The target is the DUF2795 domain-containing protein from Cupriavidus, shown here as a sequence that may be one domain of it.

Target sequence: MTTRTKQDHGTRSQAGEQGGKSGGGEDTGMPNPIELQRALKGVDYPASRDQLLDKAREAGADASITEALEGIPDREYEDPAQVSEAVAHKR

Starting binder, a nanobody, with residues numbered sequentially along the chain: QVQLQESGGGLVQPGGSLRLSCIASGRTSSIYLMGWFRQVPGKERTFVSGILWRIGVTYYVNSVKGRFTISRDRAKNTVYLQMNSLKPEDTAVYYCAAVLNYDYTDYWGQGTQVTVSS

Structure prediction before any mutation:
Amino acid sequence: MTTRTKQDHGTRSQAGEQGGKSGGGEDTGMPNPIELQRALKGVDYPASRDQLLDKAREAGADASITEALEGIPDREYEDPAQVSEAVAHKR
Amino acid sequence: QVQLQESGGGLVQPGGSLRLSCIASGRTSSIYLMGWFRQVPGKERTFVSGILWRIGVTYYVNSVKGRFTISRDRAKNTVYLQMNSLKPEDTAVYYCAAVLNYDYTDYWGQGTQVTVSS
């Protein structure tokens, strides 16, 4: 949503998207909880926020997922439910 | 492992309503998320709505917001999708899905057909 610079290369601009979305996320920038769960498959719980982020990046997760994970409290999570609930509280 | 059984589909006129139900059985104590997807022939299943099982936070794809309401009854291990103001483009097979803690497999029902047509 917050888009500033467009065009330019070599800058530190993040997330340059342009193409359509496919699958059921056409109209929201917020990750649905099933996409979050898919990005975190294989995590060994308990897991820290950094371990969750590492796993999501390894799986090639979309920026919306990594941004959501960056916003949760920096603590140990005991199971996938706690992670999804933490992401939901950040809204 | 969990089994999911949908019900409530059918034929309805544009502007009508249907209520889908999905009952979970088996190892239901680990469910942390349930939801609904839909599929039109020749296309991939797409997300419709989901609910976090313990805290009740709901999610919707934008095309159904204001028309569909997901809810759950934890005592009956059942999730519902109330579908109002139905449109022909809502025609699809609707699948119930569940996600469990510590299990990396998504669980699916066999689907229930919803047809919105004059």

No laboratory measurement lies behind these notes: the structures are computed, and so is every judgement that a replacement raises, lowers or preserves binding.

The first trial makes two replacements in CDR1 of the starting binder. Following Ser29Phe and Leu33Phe, the complex with the target is predicted to be more stable. Residue 29 has no steady contact with the target before or after. Residue 33 lies against the target's Pro33 and Ile34 in both versions, so the change there is one of side chain, not of partners. A plausible reading is that the larger, aromatic Phe33 covers this nonpolar pair more fully, but the two replacements are not separated. Both are carried forward, and this binder becomes the parent sequence.

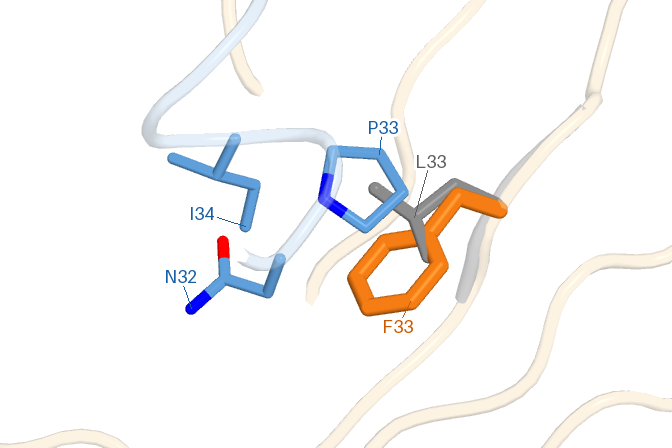
Close-up of Leu33Phe near the target's Asn32, Pro33 and Ile34, with the old side chain in gray, the new one in orange and the target's residues in blue. Each close-up shows one of several predicted models, with close polar atoms joined by dashes; only those that persist from model to model count as bonds in the text.

The second trial stays in CDR1. Tyr32Met: no real change in binding, according to the prediction. In the parent sequence, Tyr32 touches the target's Pro80, Ala81 and Ser84. Met32 keeps Pro80 and Ala81, gives up Ser84 and reaches Gln37 instead. Methionine is also sizeable and largely nonpolar, which probably lets it stand in for tyrosine on this patch. The parent sequence stays as it was.

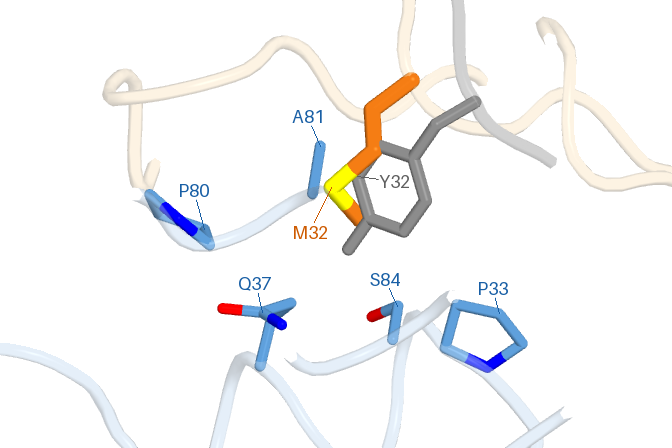
Close-up of Tyr32Met with the target's Pro33, Gln37, Pro80, Ala81 and Ser84.

The third trial pairs a CDR2 position with a CDR3 position. Relative to the parent sequence, Tyr59Leu with Tyr104Leu is predicted to weaken the association with the target greatly. Before the change, Tyr59 rests on the target's Met30, Asn32 and Pro33, while Tyr104 contacts Gln37 and Lys41 and its side chain hydrogen-bonds to the backbone of Val43. Afterwards the model gives no placement that can be trusted, so new contacts cannot be read. Leucine has no hydroxyl and cannot make the Val43 bond, which may be part of the cost. The pair is dropped.

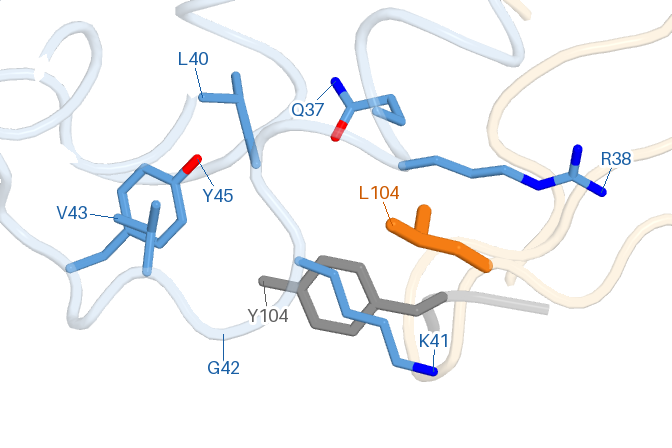
Close-up of Tyr104Leu with the target's Gln37, Arg38, Leu40, Lys41, Gly42, Val43 and Tyr45.

The fourth trial joins CDR1 and CDR3. As long as Phe33Val and Asp106Ser are included, the binder is expected to underperform the parent sequence. Val33 still meets the target's Pro33 and Ile34, though with a smaller side chain. Asp106 hydrogen-bonds to Gln37 and forms a salt bridge with Arg38; Ser106 has no steady contact at all. Less nonpolar cover and the lost charge pairing could each contribute, and the trial cannot divide the blame. The parent sequence is kept.

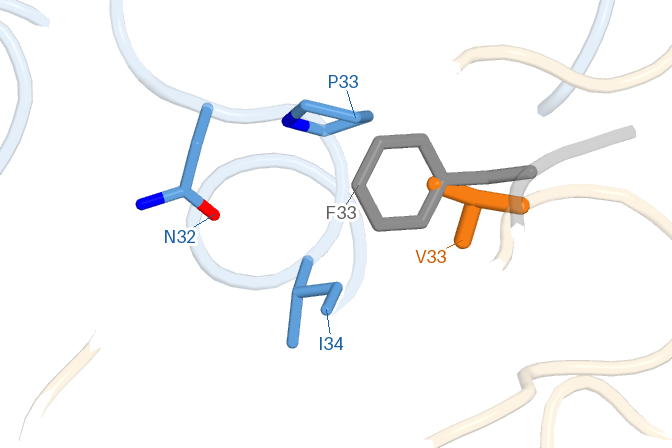
Close-up of Phe33Val with the target's Asn32, Pro33 and Ile34.

The fifth trial changes two CDR2 residues. Following Leu52Phe and Tyr59Leu, the complex with the target is predicted to be less stable. Leu52 sits against the target's Pro33 and Ser84; Phe52 keeps Ser84 but trades Pro33 for Ala81. Leu59 keeps Pro33, loses Met30 and Asn32, and picks up Ser84. The binder also settles into a different pose, so these contacts cannot be compared one for one, and they do not show which replacement matters more. Neither is carried forward.

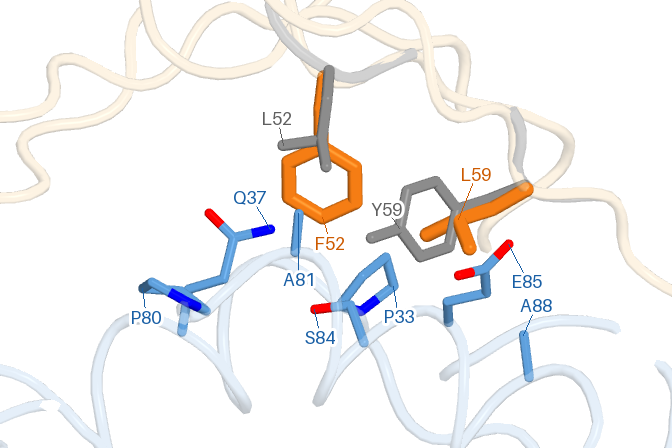
Close-up of Leu52Phe and Tyr59Leu with the target's Pro33, Gln37, Pro80, Ala81, Ser84, Glu85 and Ala88.

The sixth trial returns to CDR3 with a single change. Tyr104Lys: a far worse binder, as modelled. The tyrosine's contacts with the target's Gln37 and Lys41, and its side-chain bond to the backbone of Val43, have no reliable counterpart, because the variant's placement is uncertain. One likely problem is charge: a lysine here would come close to the target's own Lys41, and like charges repel. The parent sequence keeps Tyr104.

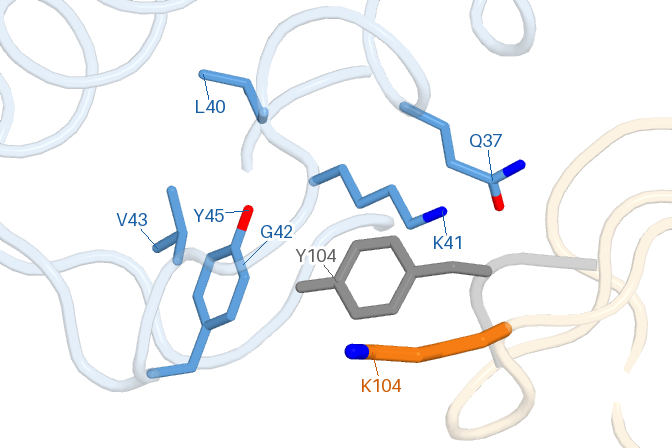
Close-up of Tyr104Lys with the target's Gln37, Leu40, Lys41, Gly42, Val43 and Tyr45.

The seventh trial makes two replacements in CDR3. Relative to the parent sequence, Val99Leu with Thr105Val is predicted to strengthen the association with the target greatly. Val99 touches only the target's Ile34, whereas Leu99 reaches Pro33, Ile34 and Gln37. Thr105 has no steady contact, and Val105 makes only a marginal one with Gln37. The longer nonpolar side chain at 99 is the more visible difference, though the pair is never split. A few contacts elsewhere disappear, including one between Tyr32 and Ser84. Both replacements are carried forward in a new parent sequence.

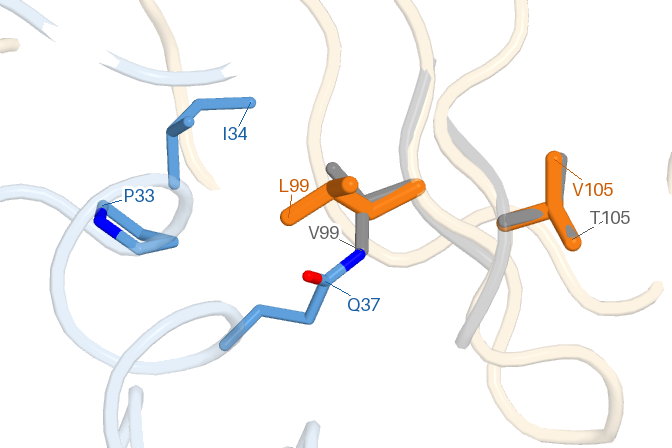
Close-up of Val99Leu and Thr105Val with the target's Pro33, Ile34 and Gln37.

The eighth trial places isoleucine at two positions, one in CDR1 and one in CDR2. As long as Tyr32Ile and Leu52Ile are included, the binder is expected to underperform the parent sequence by a wide margin. Ile32 holds on to the target's Ala81 but loses Pro80. Ile52 keeps Pro33, loses Ser84 and Glu85, and gains Ala88. Isoleucine is smaller than tyrosine and lacks its ring, which may leave the Pro80 side less covered. The parent sequence is unchanged.

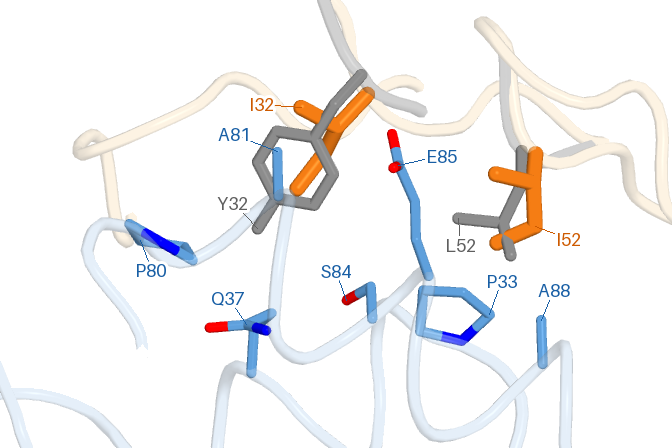
Close-up of Tyr32Ile and Leu52Ile with the target's Pro33, Gln37, Pro80, Ala81, Ser84, Glu85 and Ala88.

The ninth trial puts serine in CDR2 and CDR3. Following Tyr59Ser and Leu99Ser, the complex with the target is predicted to be less stable. Ser59 gains side-chain hydrogen bonds to the backbone of the target's Met30 and Pro31, yet gives up Asn32 and Pro33. Ser99 keeps only a faint touch on Ile34, where Leu99 had covered Pro33, Ile34 and Gln37. Small polar side chains probably cover this nonpolar surface poorly, though the pose also differs. The pair is set aside.

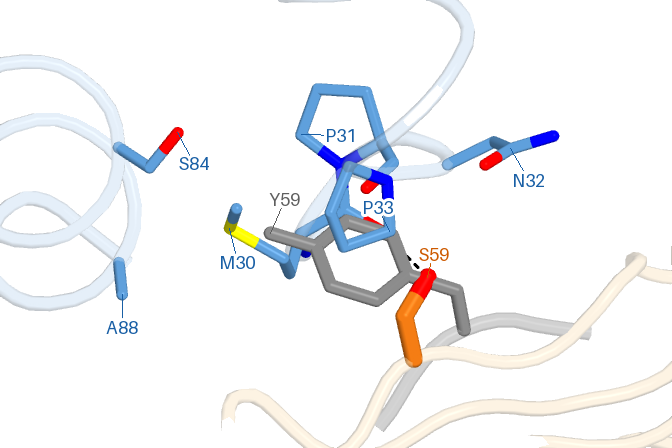
Close-up of Tyr59Ser with the target's Met30, Pro31, Asn32, Pro33, Ser84 and Ala88.

The tenth trial combines CDR1 and CDR3. Tyr32Arg with Asn101Gln: a far worse binder, by prediction. Arg32 keeps the target's Ala81 but loses Pro80. Asn101 packs against Asp79, hydrogen-bonds to it, and also bonds through its side chain to the backbone of Ala81; Gln101 retains only the hydrogen bond to Asp79. A positive charge is probably a poor match for the nonpolar Pro80 and Ala81, but the two effects are not separated. The parent sequence stands.

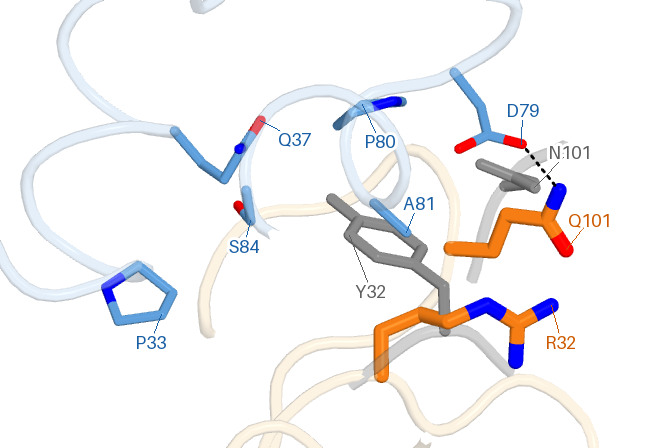
Close-up of Tyr32Arg and Asn101Gln with the target's Pro33, Gln37, Asp79, Pro80, Ala81 and Ser84.

The eleventh trial is a single change in CDR3. Relative to the parent sequence, Asp106Leu is predicted to strengthen the association with the target. Asp106 has a hydrogen bond to the target's Gln37 and a salt bridge with Arg38. Leu106 gives up both and lies against Ile34 instead. The likely lesson is that nonpolar contact with Ile34 is worth more here than those polar links. Leu106 is carried forward, giving a new parent sequence.

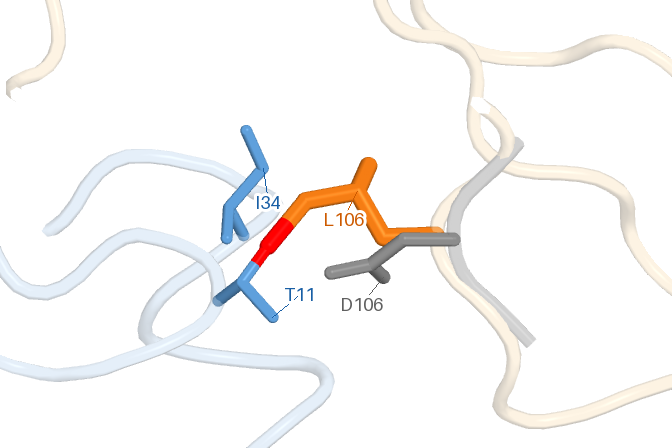
Close-up of Asp106Leu with the target's Thr11 and Ile34.

The twelfth trial pairs CDR1 with CDR2. As long as Phe33Tyr and Tyr59Leu are included, the binder is expected to underperform the parent sequence by a wide margin. Tyr33 keeps the target's Pro33 and Ile34 and even adds a hydrogen bond to Asn32. Leu59 keeps Pro33 but exchanges Asn32 for Met30. These contacts do not account for so large a drop, nor do they say which replacement causes it. The parent sequence remains.

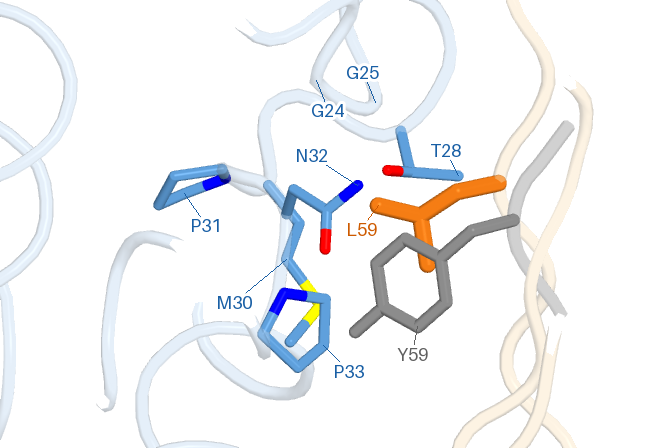
Close-up of Tyr59Leu with the target's Gly24, Gly25, Thr28, Met30, Pro31, Asn32 and Pro33.

The thirteenth trial tests CDR3 position 101 alone. Following Asn101Val, the complex with the target is predicted to be about equally stable. Val101 still packs against the target's Asp79 but loses the hydrogen bonds to Asp79 and to the backbone of Ala81. Those bonds therefore seem to add little on balance. Asn101 stays in the parent sequence.

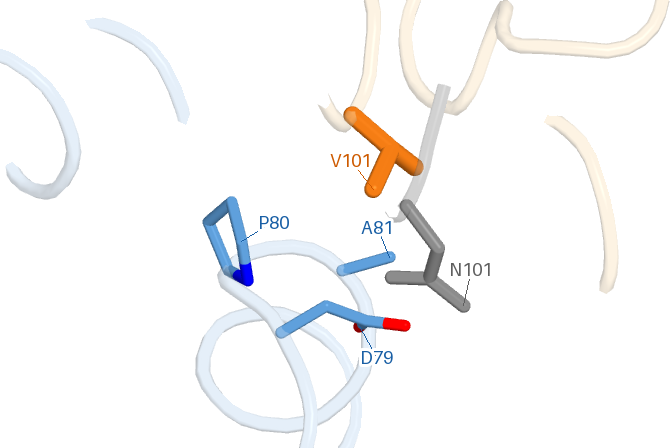
Close-up of Asn101Val with the target's Asp79, Pro80 and Ala81.

The fourteenth trial makes two CDR3 replacements. Asn101Arg with Leu106Tyr: a worse binder, in the model's judgement. Arg101 forms a salt bridge with the target's Asp79 and touches Ala81. Tyr106 keeps Ile34, adds Glu17 and Gln37, and gains hydrogen bonds to Gln37 and to the backbone of Ile34. Elsewhere, Phe47 loses Ile34 and Tyr104 loses Gln37. The local contacts look richer, so they do not explain the result. Neither replacement is kept.

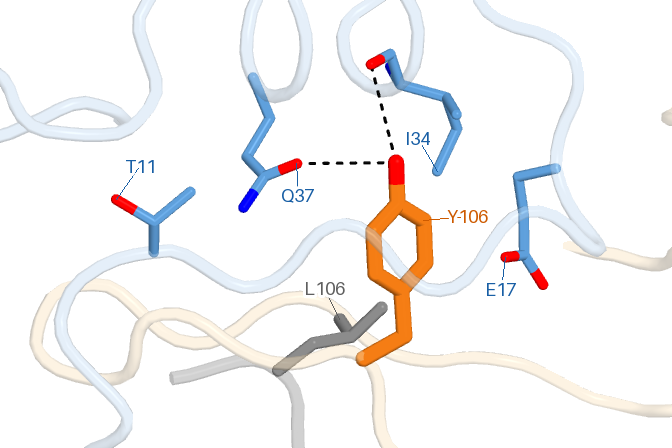
Close-up of Leu106Tyr with the target's Thr11, Glu17, Ile34 and Gln37.

The fifteenth trial changes neighbouring CDR1 residues. Relative to the parent sequence, Tyr32Arg with Phe33Val is predicted to weaken the association with the target greatly. Arg32 again keeps the target's Ala81 without Pro80, and Val33 keeps Pro33 without Ile34. Swapping two aromatic side chains for a charged one and a smaller one probably costs nonpolar cover. The parent sequence is retained.

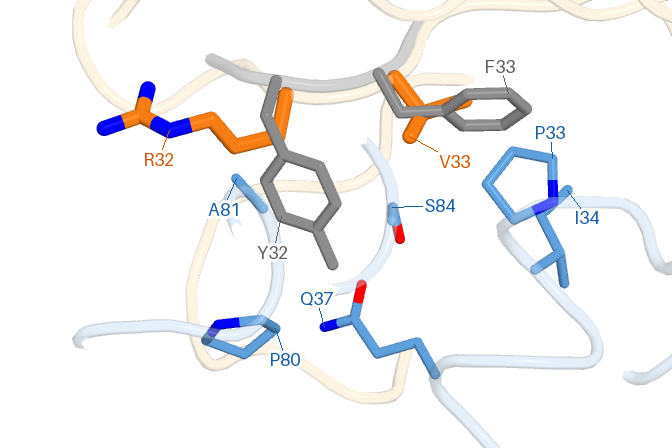
Close-up of Tyr32Arg and Phe33Val with the target's Pro33, Ile34, Gln37, Pro80, Ala81 and Ser84.

The sixteenth trial changes two CDR3 residues. As long as Leu99Gln and Tyr104Phe are included, the binder is expected to fall far short of the parent sequence. Gln99 makes only weak contact with the target's Pro33, Ile34 and Gln37. Phe104 keeps Lys41 but loses Gln37, Gly42 and the side-chain bond to the backbone of Val43, which phenylalanine, having no hydroxyl, cannot make. Either loss could matter. The parent sequence is unchanged.

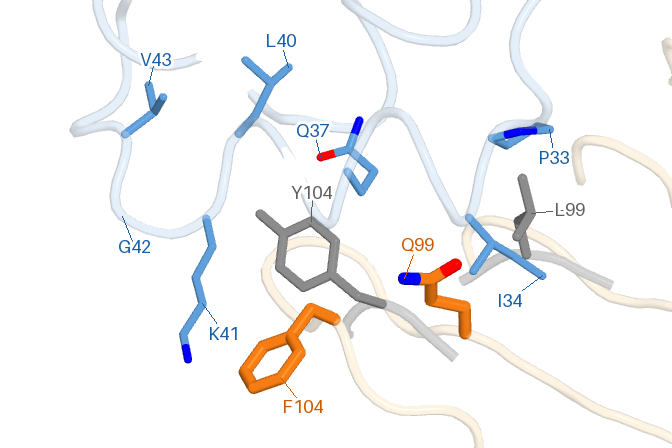
Close-up of Leu99Gln and Tyr104Phe with the target's Pro33, Ile34, Gln37, Leu40, Lys41, Gly42 and Val43.

The best design overall is the parent sequence set in the eleventh trial, which carries Ser29Phe, Leu33Phe, Val99Leu, Thr105Val and Asp106Leu and is predicted to bind far better than the starting binder.

Final sequence: QVQLQESGGGLVQPGGSLRLSCIASGRTFSIYFMGWFRQVPGKERTFVSGILWRIGVTYYVNSVKGRFTISRDRAKNTVYLQMNSLKPEDTAVYYCAALLNYDYVLYWGQGTQVTVSS

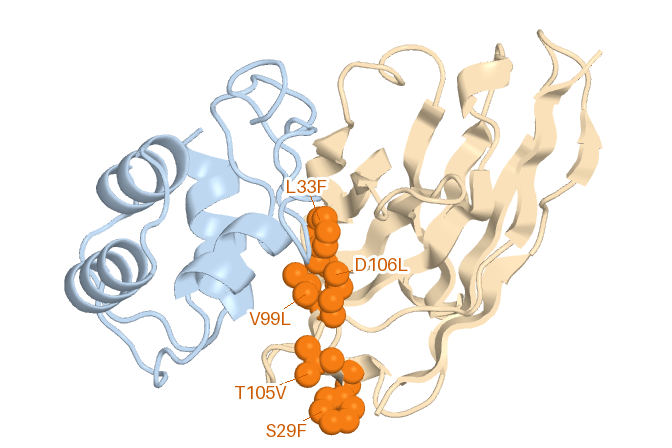
The whole final complex, with the target in pale blue, the binder in pale orange and the side chains that differ from the start as orange spheres.

What does this target want from a binder? Above all, the predictions favor nonpolar cover over the target's Pro33 and Ile34. Binder positions 33, 99 and 106 supply it, with phenylalanine, leucine and leucine. Only Asp106Leu is proven alone; the gains at 33 and 99 came in pairs, as did the losses when those positions were changed again. Serine or glutamine at 99 is best avoided.

Position 104 calls for tyrosine: lysine alone is predicted to be very damaging, and leucine and phenylalanine both appear in pairs that fare badly. Position 32 needs a sizeable, uncharged side chain against Pro80 and Ala81. Tyrosine and methionine serve about equally, while arginine appears in two pairs that do far worse. Tyrosine at 59 and leucine at 52 are the safer choices, since every pair that alters either one loses ground, though neither is tested alone. Position 101 is more tolerant, accepting asparagine or valine.

The broader caution is that an added hydrogen bond or salt bridge does not guarantee a better prediction here. Arg54, which pairs with the target's Glu85, and Val57, which rests on Ala88, are never varied, so their importance remains open.